The target is a sensory transduction regulator from Nocardioides, or possibly one domain of it, and the binder is a 64-residue miniprotein.

Target sequence: MSPVDVVRTWLEDNEIGFEETEDGTFSFSLPGERKLQTPVRLDLGPHSLGIHAFVCRRPDEQFERVYRWLLERNMKMYAVAFGIDHHGDIYLDARLPLSSVTTDDLDRLLGSVLTYADEAFNTILELGFESSIRKEWAWRIERGESTANLEAFRGWLEQ

Starting binder: MKITLEEFKKFMEDKGYELKKQHDTDDYVFLYFKSDKDEKFAYYDKLFERVYKANPKFILLNND

Backbone model:
């Protein structure tokens, strides 16, 4: 089974909608609880499969704390790492040699991508976006808008 | 299923939504819209020219 066929089979077996180019680029989204959607690109190259999952835009503040926290977390993670692109946006990134492109290895790796993105999301927000979260909370209270999407931060916001 | 970013923005405006925030990446554009009654969070895949739902918390973090 070709690496392209393995990727396609995994996506279909997990009932994940996806787009695919002739060149072996795949795009899809992984559903989570805290981070509802994690956009993923897979790029099939001549020697490896690249995995790139978008986590969060560049932090507004406390860059050193956010990036240090991500680097420390990387040391405990299976086969994938947080990184930043040239915009400072945060991704989870991995690369598999083609011999490791099996449905079992993809399942483990992409399950880890989803879990790490979902588990880290609120912490990244708390460290890197505190001012924006406080401003948005206050603005929504003032306008009578729903604060449901900020509920995870309520205890922190009401201290 | 394919739509341009500008066509999507116009579609949302015609439905009564105002674009409040946008964040561009190499691969995606993340968008936050509001109307009188609700809000919508979307991202646009530049390569495949398709729109998806986006994480509501993400758009609150796009101050630009």
């Amino acid at each position: 089974m070709s690496p392209v066929d393995v990727v396609r089979t995994w996506l279909e077996d997990n009932e994940i909608g996806f787009e695919e180019t002739e060149d072996g680029t795949f795009s899809f989204s992984l559903p989570g609880e805290r981070k509802l959607q994690t956009p993923v690109r897979l790029d099939l190259g001549p020697h490896s499969l690249g995995i790139h999952a978008f986590v969060c835009r560049r932090p507004d503040e406390q860059f050193e704390r956010v990036y240090r926290w991500l680097l420390e977390r990387n040391m405990k993670m299976y086969a994938v790492a947080f990184g930043i692109d040239h915009h400072g946006d945060i991704y989870l990134d991995a690369r598999l040699p083609l011999s490791s492109v099996t449905t079992d290895d993809l399942d483990r790796l992409l399950g880890s991508v989803l879990t790490y993105a979902d588990e880290a999301f609120n912490t990244i927000l708390e460290l890197g976006f505190e001012s924006s979260i406080r401003k948005e909370w206050a603005w929504r209270i003032e306008r009578g808008e729903s604060t449901a999407n900020l509920e995870a931060f309520r205890g922190w916001l009401e201290q | 299923m394919k739509i341009t970013l500008e066509e999507f923005k116009k579609f949302m405006e015609d439905k009564g939504y105002e674009l409040k925030k946008q964040h561009d990446t190499d691969d995606y554009v993340f968008l936050y819209f509001k109307s009188d009654k609700d809000e919508k969070f979307a991202y646009y895949d530049k390569l495949f020219e398709r729109v998806y739902k986006a994480n509501p918390k993400f758009i609150l973090l796009n101050n630009d």

The site runs across several target strands and their loops onto neighbouring helices, mixing charged and hydrophobic side chains. Nothing here is measured: the structures are computed, and every binding outcome is inferred from them. Each mutant is built on the best design so far and compared with it, and its replacements are kept only if it improves on that design.

## Mutant 1: position 25

With Thr25Tyr on the binder, predicted affinity falls sharply relative to the starting design. The binder's loop threonine rests against target Phe54, whereas the tyrosine version cannot be placed on the target with confidence. The ring may be too bulky here, though there is no reliable structure to check.

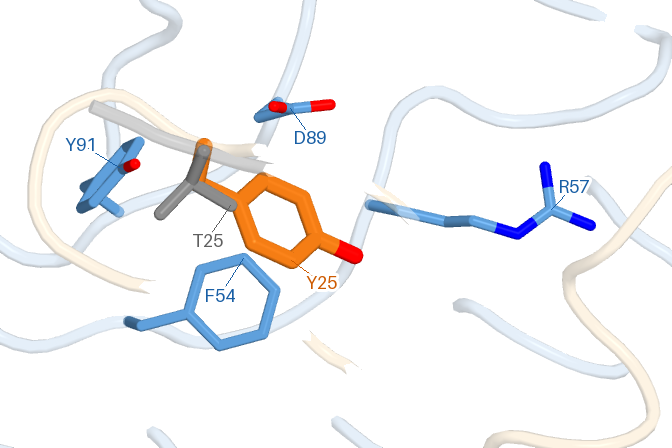
Thr25Tyr near target Phe54, Arg57, Asp89 and Tyr91, with the old side chain gray, the new one orange and target residues blue. Here and below, any dashes link polar atoms that lie close in one sampled model; the text counts only contacts that most of the models share.

## Mutant 2: positions 26, 54 and 57

When it comes to Asp26Ser, Ala54Asp and Lys57Glu, modelled binding gets worse. The binder's helical Lys57 lies against target Phe121, Leu125 and Asn149 and hydrogen-bonds to Asn122. Glutamate keeps only Phe121, adding a salt bridge to target Lys35. Binder Ser26 removes a like charge near target Asp85 but lets go of His86, while binder position 54 stays peripheral. The lost packing may outweigh the electrostatic gains.

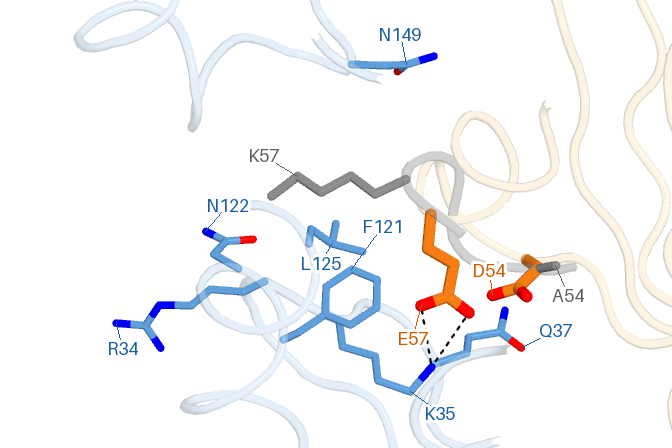
Lys57Glu and Ala54Asp with target Lys35, Gln37, Phe121 and Leu125.

## Mutant 3: position 47

For Leu47Phe, the predicted change in binding is a decrease. The binder's loop leucine touches target Thr25 and Arg41; phenylalanine trades Arg41 for Thr21. Binder Asp45 also loses its salt bridge to that arginine, so the ring seems to unsettle a useful charge pair.

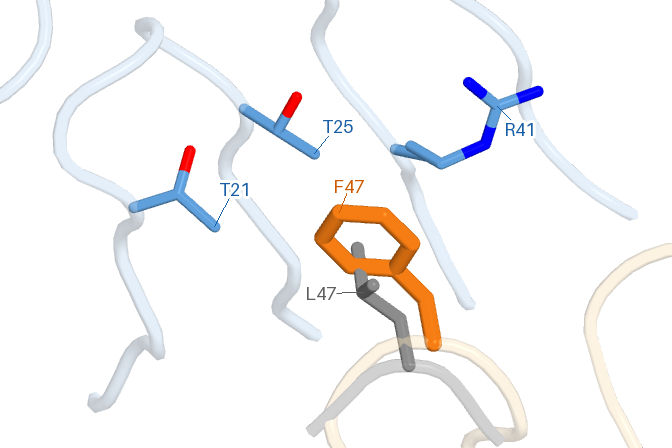
Leu47Phe beside target Thr21, Thr25 and Arg41.

## Mutant 4: position 60

Leu60Asn on the binder lowers computed affinity. Leucine, in the second helix, leans on target Glu136, but asparagine finds no lasting partner. The binder shifts, and its Lys57 loses the hydrogen bond to target Asn122. A short polar group is probably a poor substitute for this nonpolar packing.

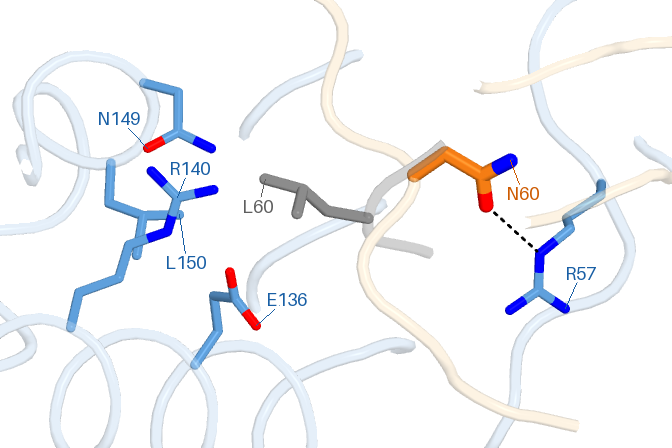
Leu60Asn with target Glu136, Arg140, Asn149 and Leu150.

## Mutant 5: position 48

Now, with Phe48Tyr, predicted binding gets much worse. The binder's loop phenylalanine lies across target Glu19, Glu20, Thr21 and Ser27. Adding just a hydroxyl leaves no trustworthy model of the complex, so the position looks sensitive, although the contacts cannot say why.

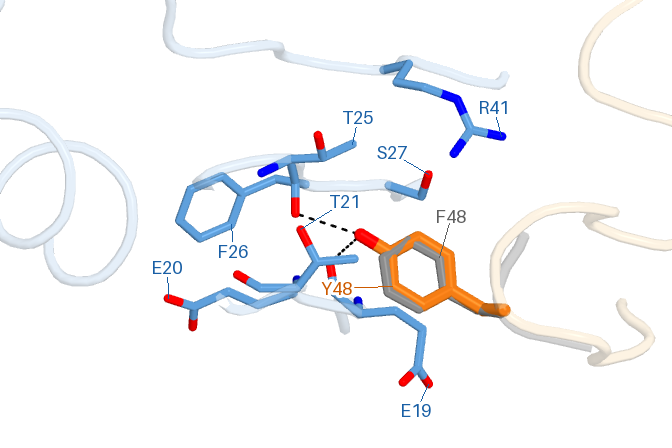
Phe48Tyr against target Glu19, Glu20, Thr21 and Ser27.

## Mutant 6: positions 47, 53 and 63

The computed effect of Leu47Pro, Lys53Arg and Asn63Tyr is weaker binding. Binder Pro47 only grazes target Arg41, and binder Tyr63 gives up a hydrogen bond to target Asp60 to lean on Arg57. Binder Arg53 keeps the backbone hydrogen bond to target Gln37, which needs no particular side chain. Either loop replacement could be responsible.

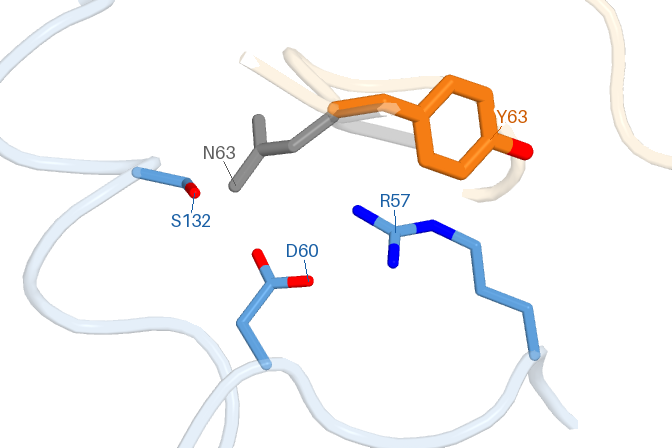
Asn63Tyr near target Arg57, Asp60 and Ser132.

## Mutant 7: positions 23, 55 and 62

With His23Tyr, Asn55Asp and Asn62Phe, predicted affinity rises, and this becomes the best design so far. Binder Tyr23, on the first strand, preserves histidine's packing on target Arg57 and hydrogen bond to Asp89. Binder Asp55 still touches target Lys35 and Leu36, and adds a hydrogen bond to the Leu36 backbone.

Binder Phe62 loses asparagine's hold on target Arg57, but nearby the binder's Pro56 and Lys57 reach target Asn149 and Phe153, respectively. The helix may be better seated, though no single replacement can take the credit.

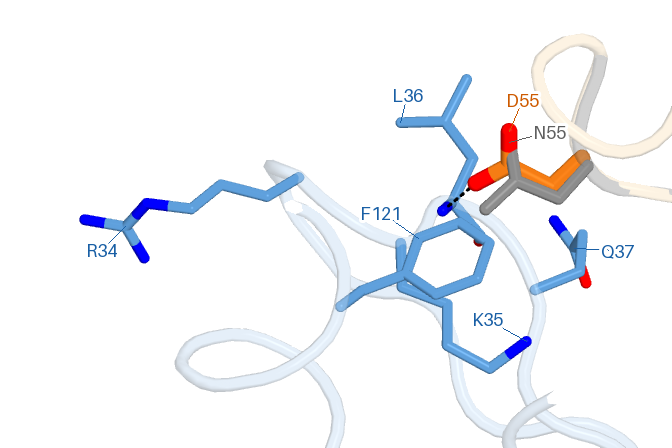
Asn55Asp beside target Lys35, Leu36 and Gln37.

## Mutant 8: positions 48, 52 and 59

As for Phe48Lys, Tyr52Phe and Ile59Tyr, modelled binding deteriorates badly. Binder Lys48 keeps target Glu19 and Ser27 but leaves Glu20, Thr21 and Thr25. Binder Phe52, lacking the hydroxyl, loses both a hydrogen bond to the target's Ser27 backbone and packing on Phe28 and Ser29. Binder position 59 moves from target Glu136 to Lys35 and Phe54 as the pose shifts. Disturbing neighbouring holds on the target's strands plausibly explains the drop.

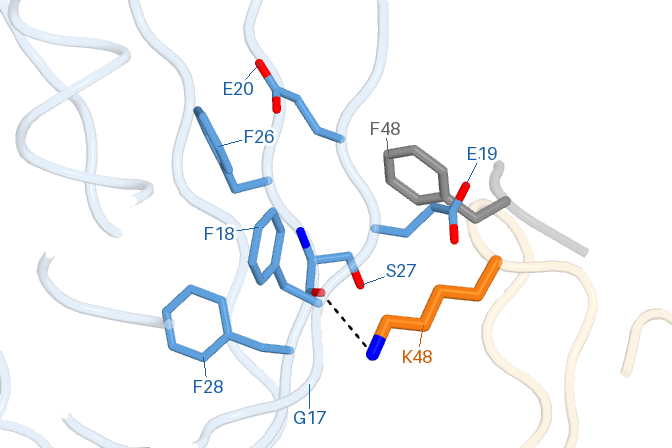
Phe48Lys with target Phe18, Glu19, Glu20 and Ser27.

## Mutant 9: positions 48, 53 and 55

For Phe48Tyr, Lys53Phe and Asp55Met, the prediction is a large decrease in binding. Here binder Tyr48 retains phenylalanine's contacts and hydrogen-bonds to the target's Thr25 backbone, so simple lack of room cannot explain its earlier showing. Binder Phe53 makes a backbone hydrogen bond to target Gln37, but Met55 cannot make aspartate's bond to target Leu36. The binder's helix also slips off target Leu125, Phe153 and Phe54, which may add to the cost.

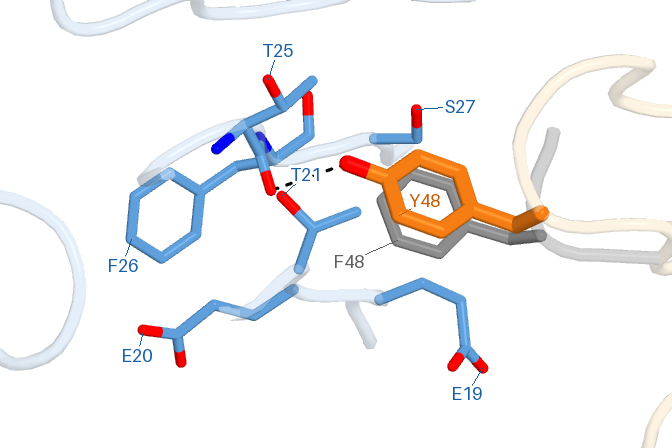
Phe48Tyr over target Glu19, Thr21, Thr25 and Ser27.

## Mutant 10: positions 47, 53 and 58

Leu47Lys, Lys53Glu and Phe58Asn together reduce predicted affinity. The binder's helical Phe58 sits against target Phe54 and Phe121, whereas asparagine merely brushes its surroundings. Binder Lys47 forms a salt bridge to target Asp43, and Glu53 remains marginal. Losing the aromatic packing is the likeliest cause.

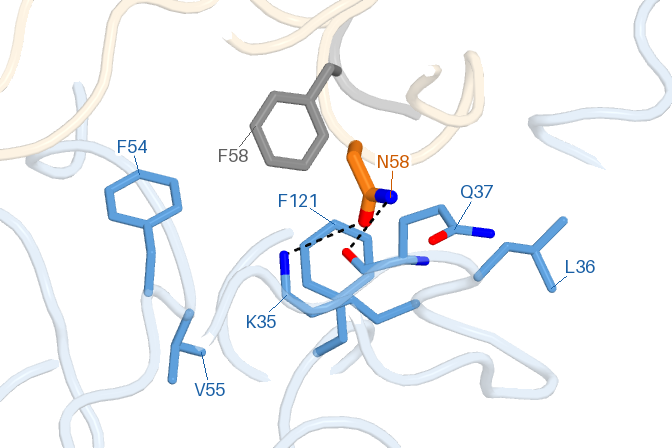
Phe58Asn near target Lys35, Leu36, Phe54 and Phe121.

## Mutant 11: positions 32, 60 and 64

When it comes to Tyr32His, Leu60Lys and Asp64Ser, computed binding gets worse. Binder Leu60 now nestles among target Ser132, Ile133, Glu136 and Leu150; lysine holds none of them, and the binder adopts a different pose. The other replaced residues had little or no contact to lose. As with asparagine, a polar end group seems unsuited to this partly hydrophobic spot.

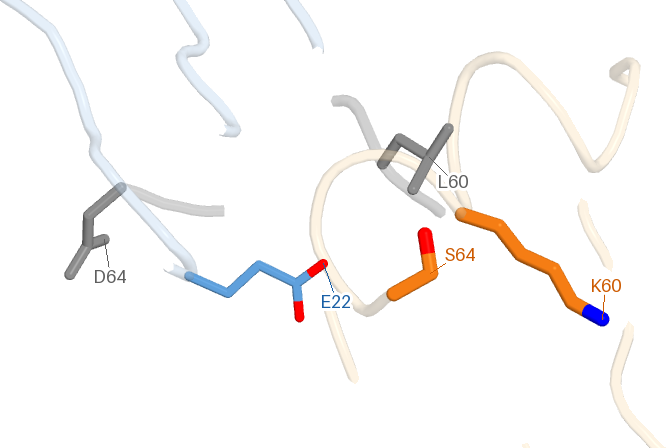
Leu60Lys and Asp64Ser with target Glu22, the old binder laid onto the new pose.

## Mutant 12: positions 30, 55 and 63

The modelled change for Phe30Met, Asp55Ala and Asn63Gln is a steep loss of binding. On the binder's second strand, Phe30 covers target Pro39 and Phe54, while methionine reaches only Phe54. Binder Ala55 loses target Lys35 and the hydrogen bond to Leu36, and Gln63 stays loosely engaged. As with Met55, removing the aspartate coincides with the binder's helix leaving target Phe54 and Phe153, suggesting that it helps position the helix.

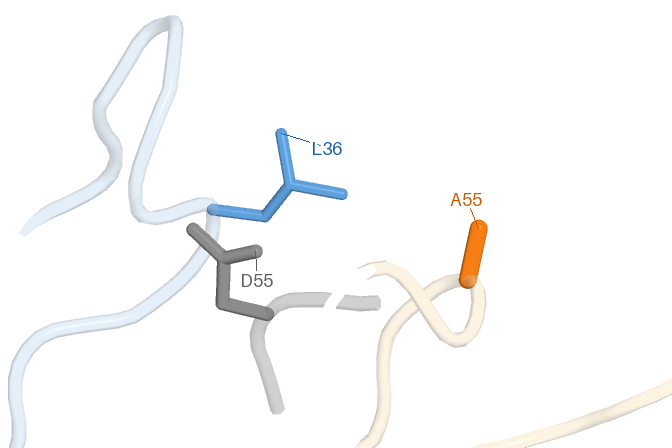
Asp55Ala beside target Leu36, the old binder laid onto the new pose.

## Mutant 13: positions 39, 53 and 61

With Glu39Lys, Lys53Ser and Leu61Gln, predicted affinity drops steeply. Reversing the charge at binder position 39 replaces a salt bridge to target Arg140 with likely repulsion, despite a new pairing with Glu136. Binder Gln61 keeps leucine's contacts and adds a hydrogen bond, but puts an amide against hydrophobic target Phe129. Binder Ser53 bonds through its backbone to target Gln37. The charge reversal and the amide are both suspects, and binder Lys34 also loses its salt bridge to target Glu145.

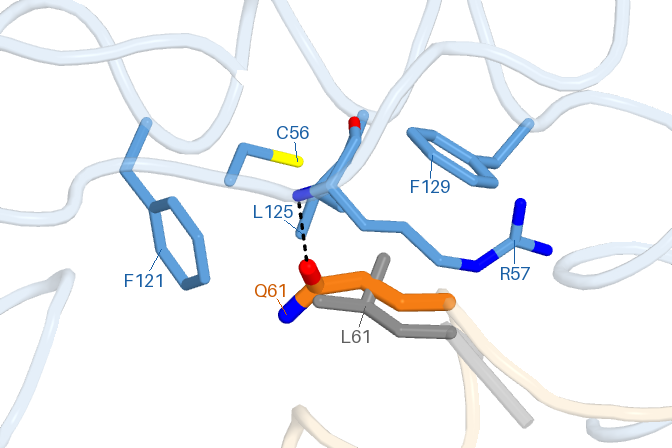
Leu61Gln among target Cys56, Arg57, Leu125 and Phe129.

## Mutant 14: position 48

Now, with Phe48Arg alone, modelled binding gets far worse. The binder's arginine forms a salt bridge to target Glu19 but abandons Glu20, Thr21 and Thr25. Although the patch is acidic, it seems to favor a flat, wholly nonpolar ring, which fits the tyrosine and lysine results too.

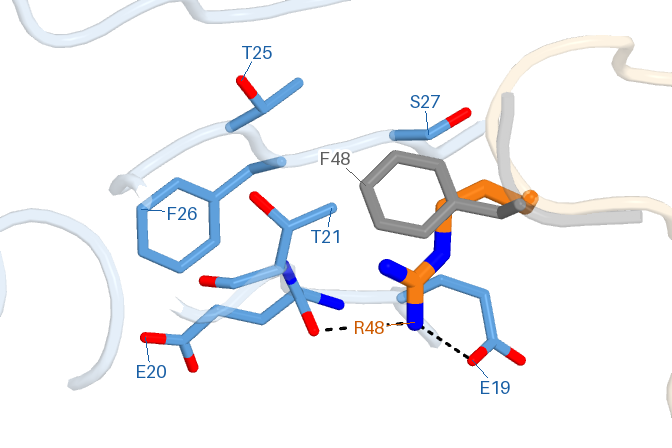
Phe48Arg over target Glu19, Glu20, Thr21 and Ser27.

## Mutant 15: positions 39, 57 and 59

For Glu39Pro, Lys57Gly and Ile59Leu, predicted binding decreases. Binder Pro39 forfeits the salt bridge to target Arg140, and binder Leu59 loses touch with target Glu136. Binder Lys57 lays its long chain along target Phe121, Leu125 and Phe153 and hydrogen-bonds to the Arg34 backbone; glycine can do neither. Each replacement removes something, so the blame cannot be divided.

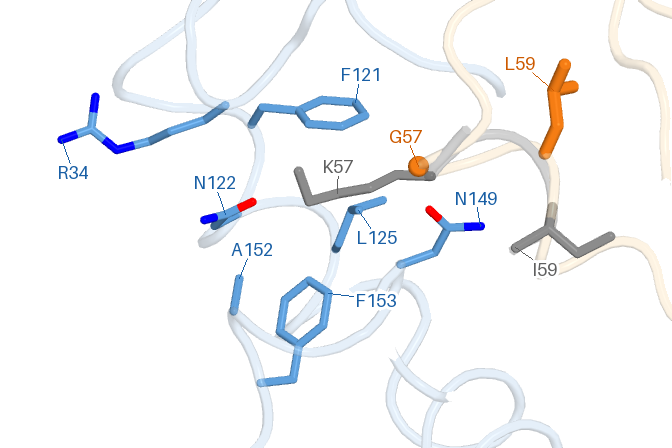
Lys57Gly and Ile59Leu with target Arg34, Phe121, Leu125 and Phe153.

## Mutant 16: positions 18, 49 and 63

Glu18Lys, Glu49Lys and Asn63Asp leave computed affinity about level with the best design so far, and are not kept. Binder positions 18 and 49 have no persistent target partner with either charge. Binder Asp63 sits near the like-charged target Asp60, apparently at little net cost.

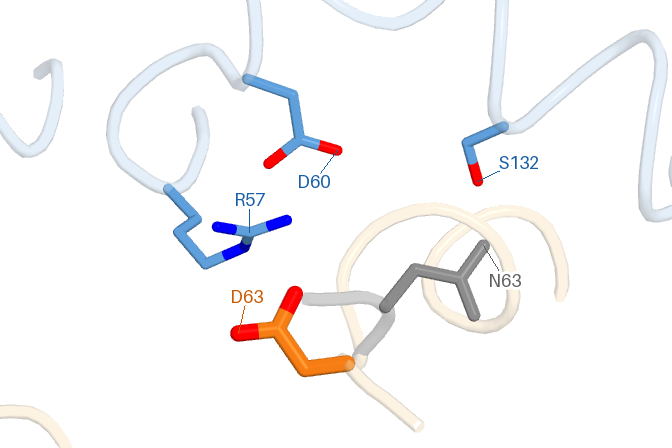
Asn63Asp near target Arg57, Asp60 and Ser132.

## Mutant 17: position 47

As for Leu47Lys alone, predicted binding gets better, making this the best design so far. Binder position 47 exchanges packing on target Arg41 for a salt bridge to target Asp23, while binder Asp27 and Phe48 gain contacts with Arg41. A flexible positive side chain seems to suit this edge, with aspartates in reach. The same replacement appears in mutant 10, whose decline therefore probably comes from its companions.

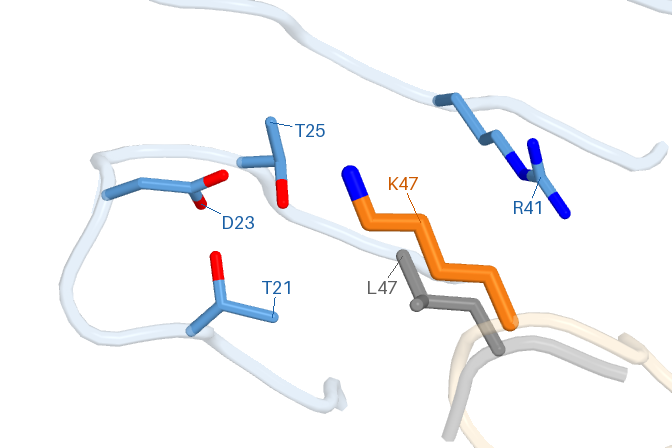
Leu47Lys with target Thr21, Asp23, Thr25 and Arg41.

## Mutant 18: positions 1, 60 and 63

The predicted change for Met1Lys, Leu60Met and Asn63Trp is an increase in binding, and all are kept. Binder Trp63 gives up a hydrogen bond to target Arg57, spreads over Lys135, Glu136 and Trp139, and hydrogen-bonds to Glu136. Binder Met60 stays nonpolar, keeping target Glu136 and Leu150 and trading Ser132 and Ile133 for Arg140 and Asn149.

Binder Lys21 and Tyr32 also engage target Glu136 and Arg140, respectively. Broader coverage of this target helix plausibly drives the gain, even though binder position 1 loses its backbone bond to target Glu19 and binder Lys47 its salt bridge.

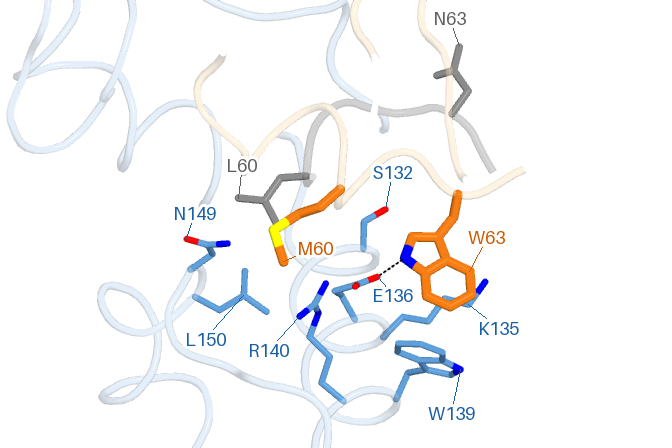
Leu60Met and Asn63Trp with target Lys135, Glu136, Trp139 and Leu150, the old binder laid onto the new pose.

## The best design and what the target wants

Mutant 18 is the best overall, with a confidently modelled interface and far better predicted binding than the start. It carries Met1Lys, His23Tyr, Leu47Lys, Asn55Asp, Leu60Met, Asn62Phe and Asn63Trp.

Final binder: KKITLEEFKKFMEDKGYELKKQYDTDDYVFLYFKSDKDEKFAYYDKKFERVYKADPKFIMLFWD

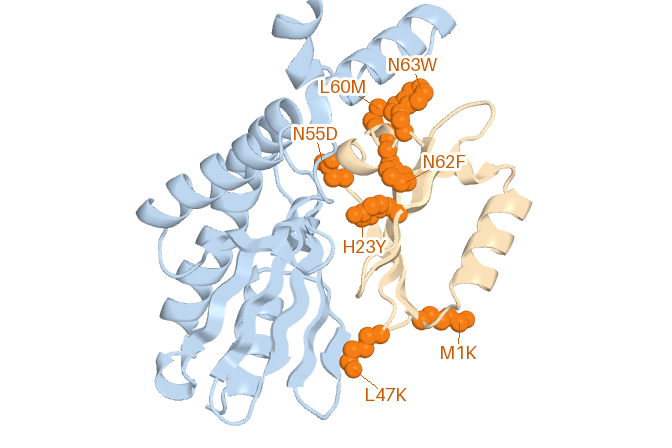
The whole final complex, target pale blue and binder pale orange, with side chains that differ from the start as orange spheres.

On the target's strands, the predictions favor binder Phe48 over the Glu19 to Thr21 patch, threonine rather than tyrosine at binder position 25, and lysine at 47. These preferences rest on single replacements, as does leucine over asparagine at 60.

The rest comes from combined replacements and is less certain. Binder Phe30 and Phe58 supply rings for target Phe54, and binder Tyr52 and Asp55 supply hydrogen bonds to the target backbone. Against the target's helices, the models favor a long lysine at binder position 57, nonpolar residues at 60 and 61, tryptophan at 63, and glutamate at 39 facing target Arg140.

The predictions argue against polar or charged groups at binder positions 48 and 60, stripping the side chains at 55, 57 or 58, and giving up broad packing merely to gain a salt bridge.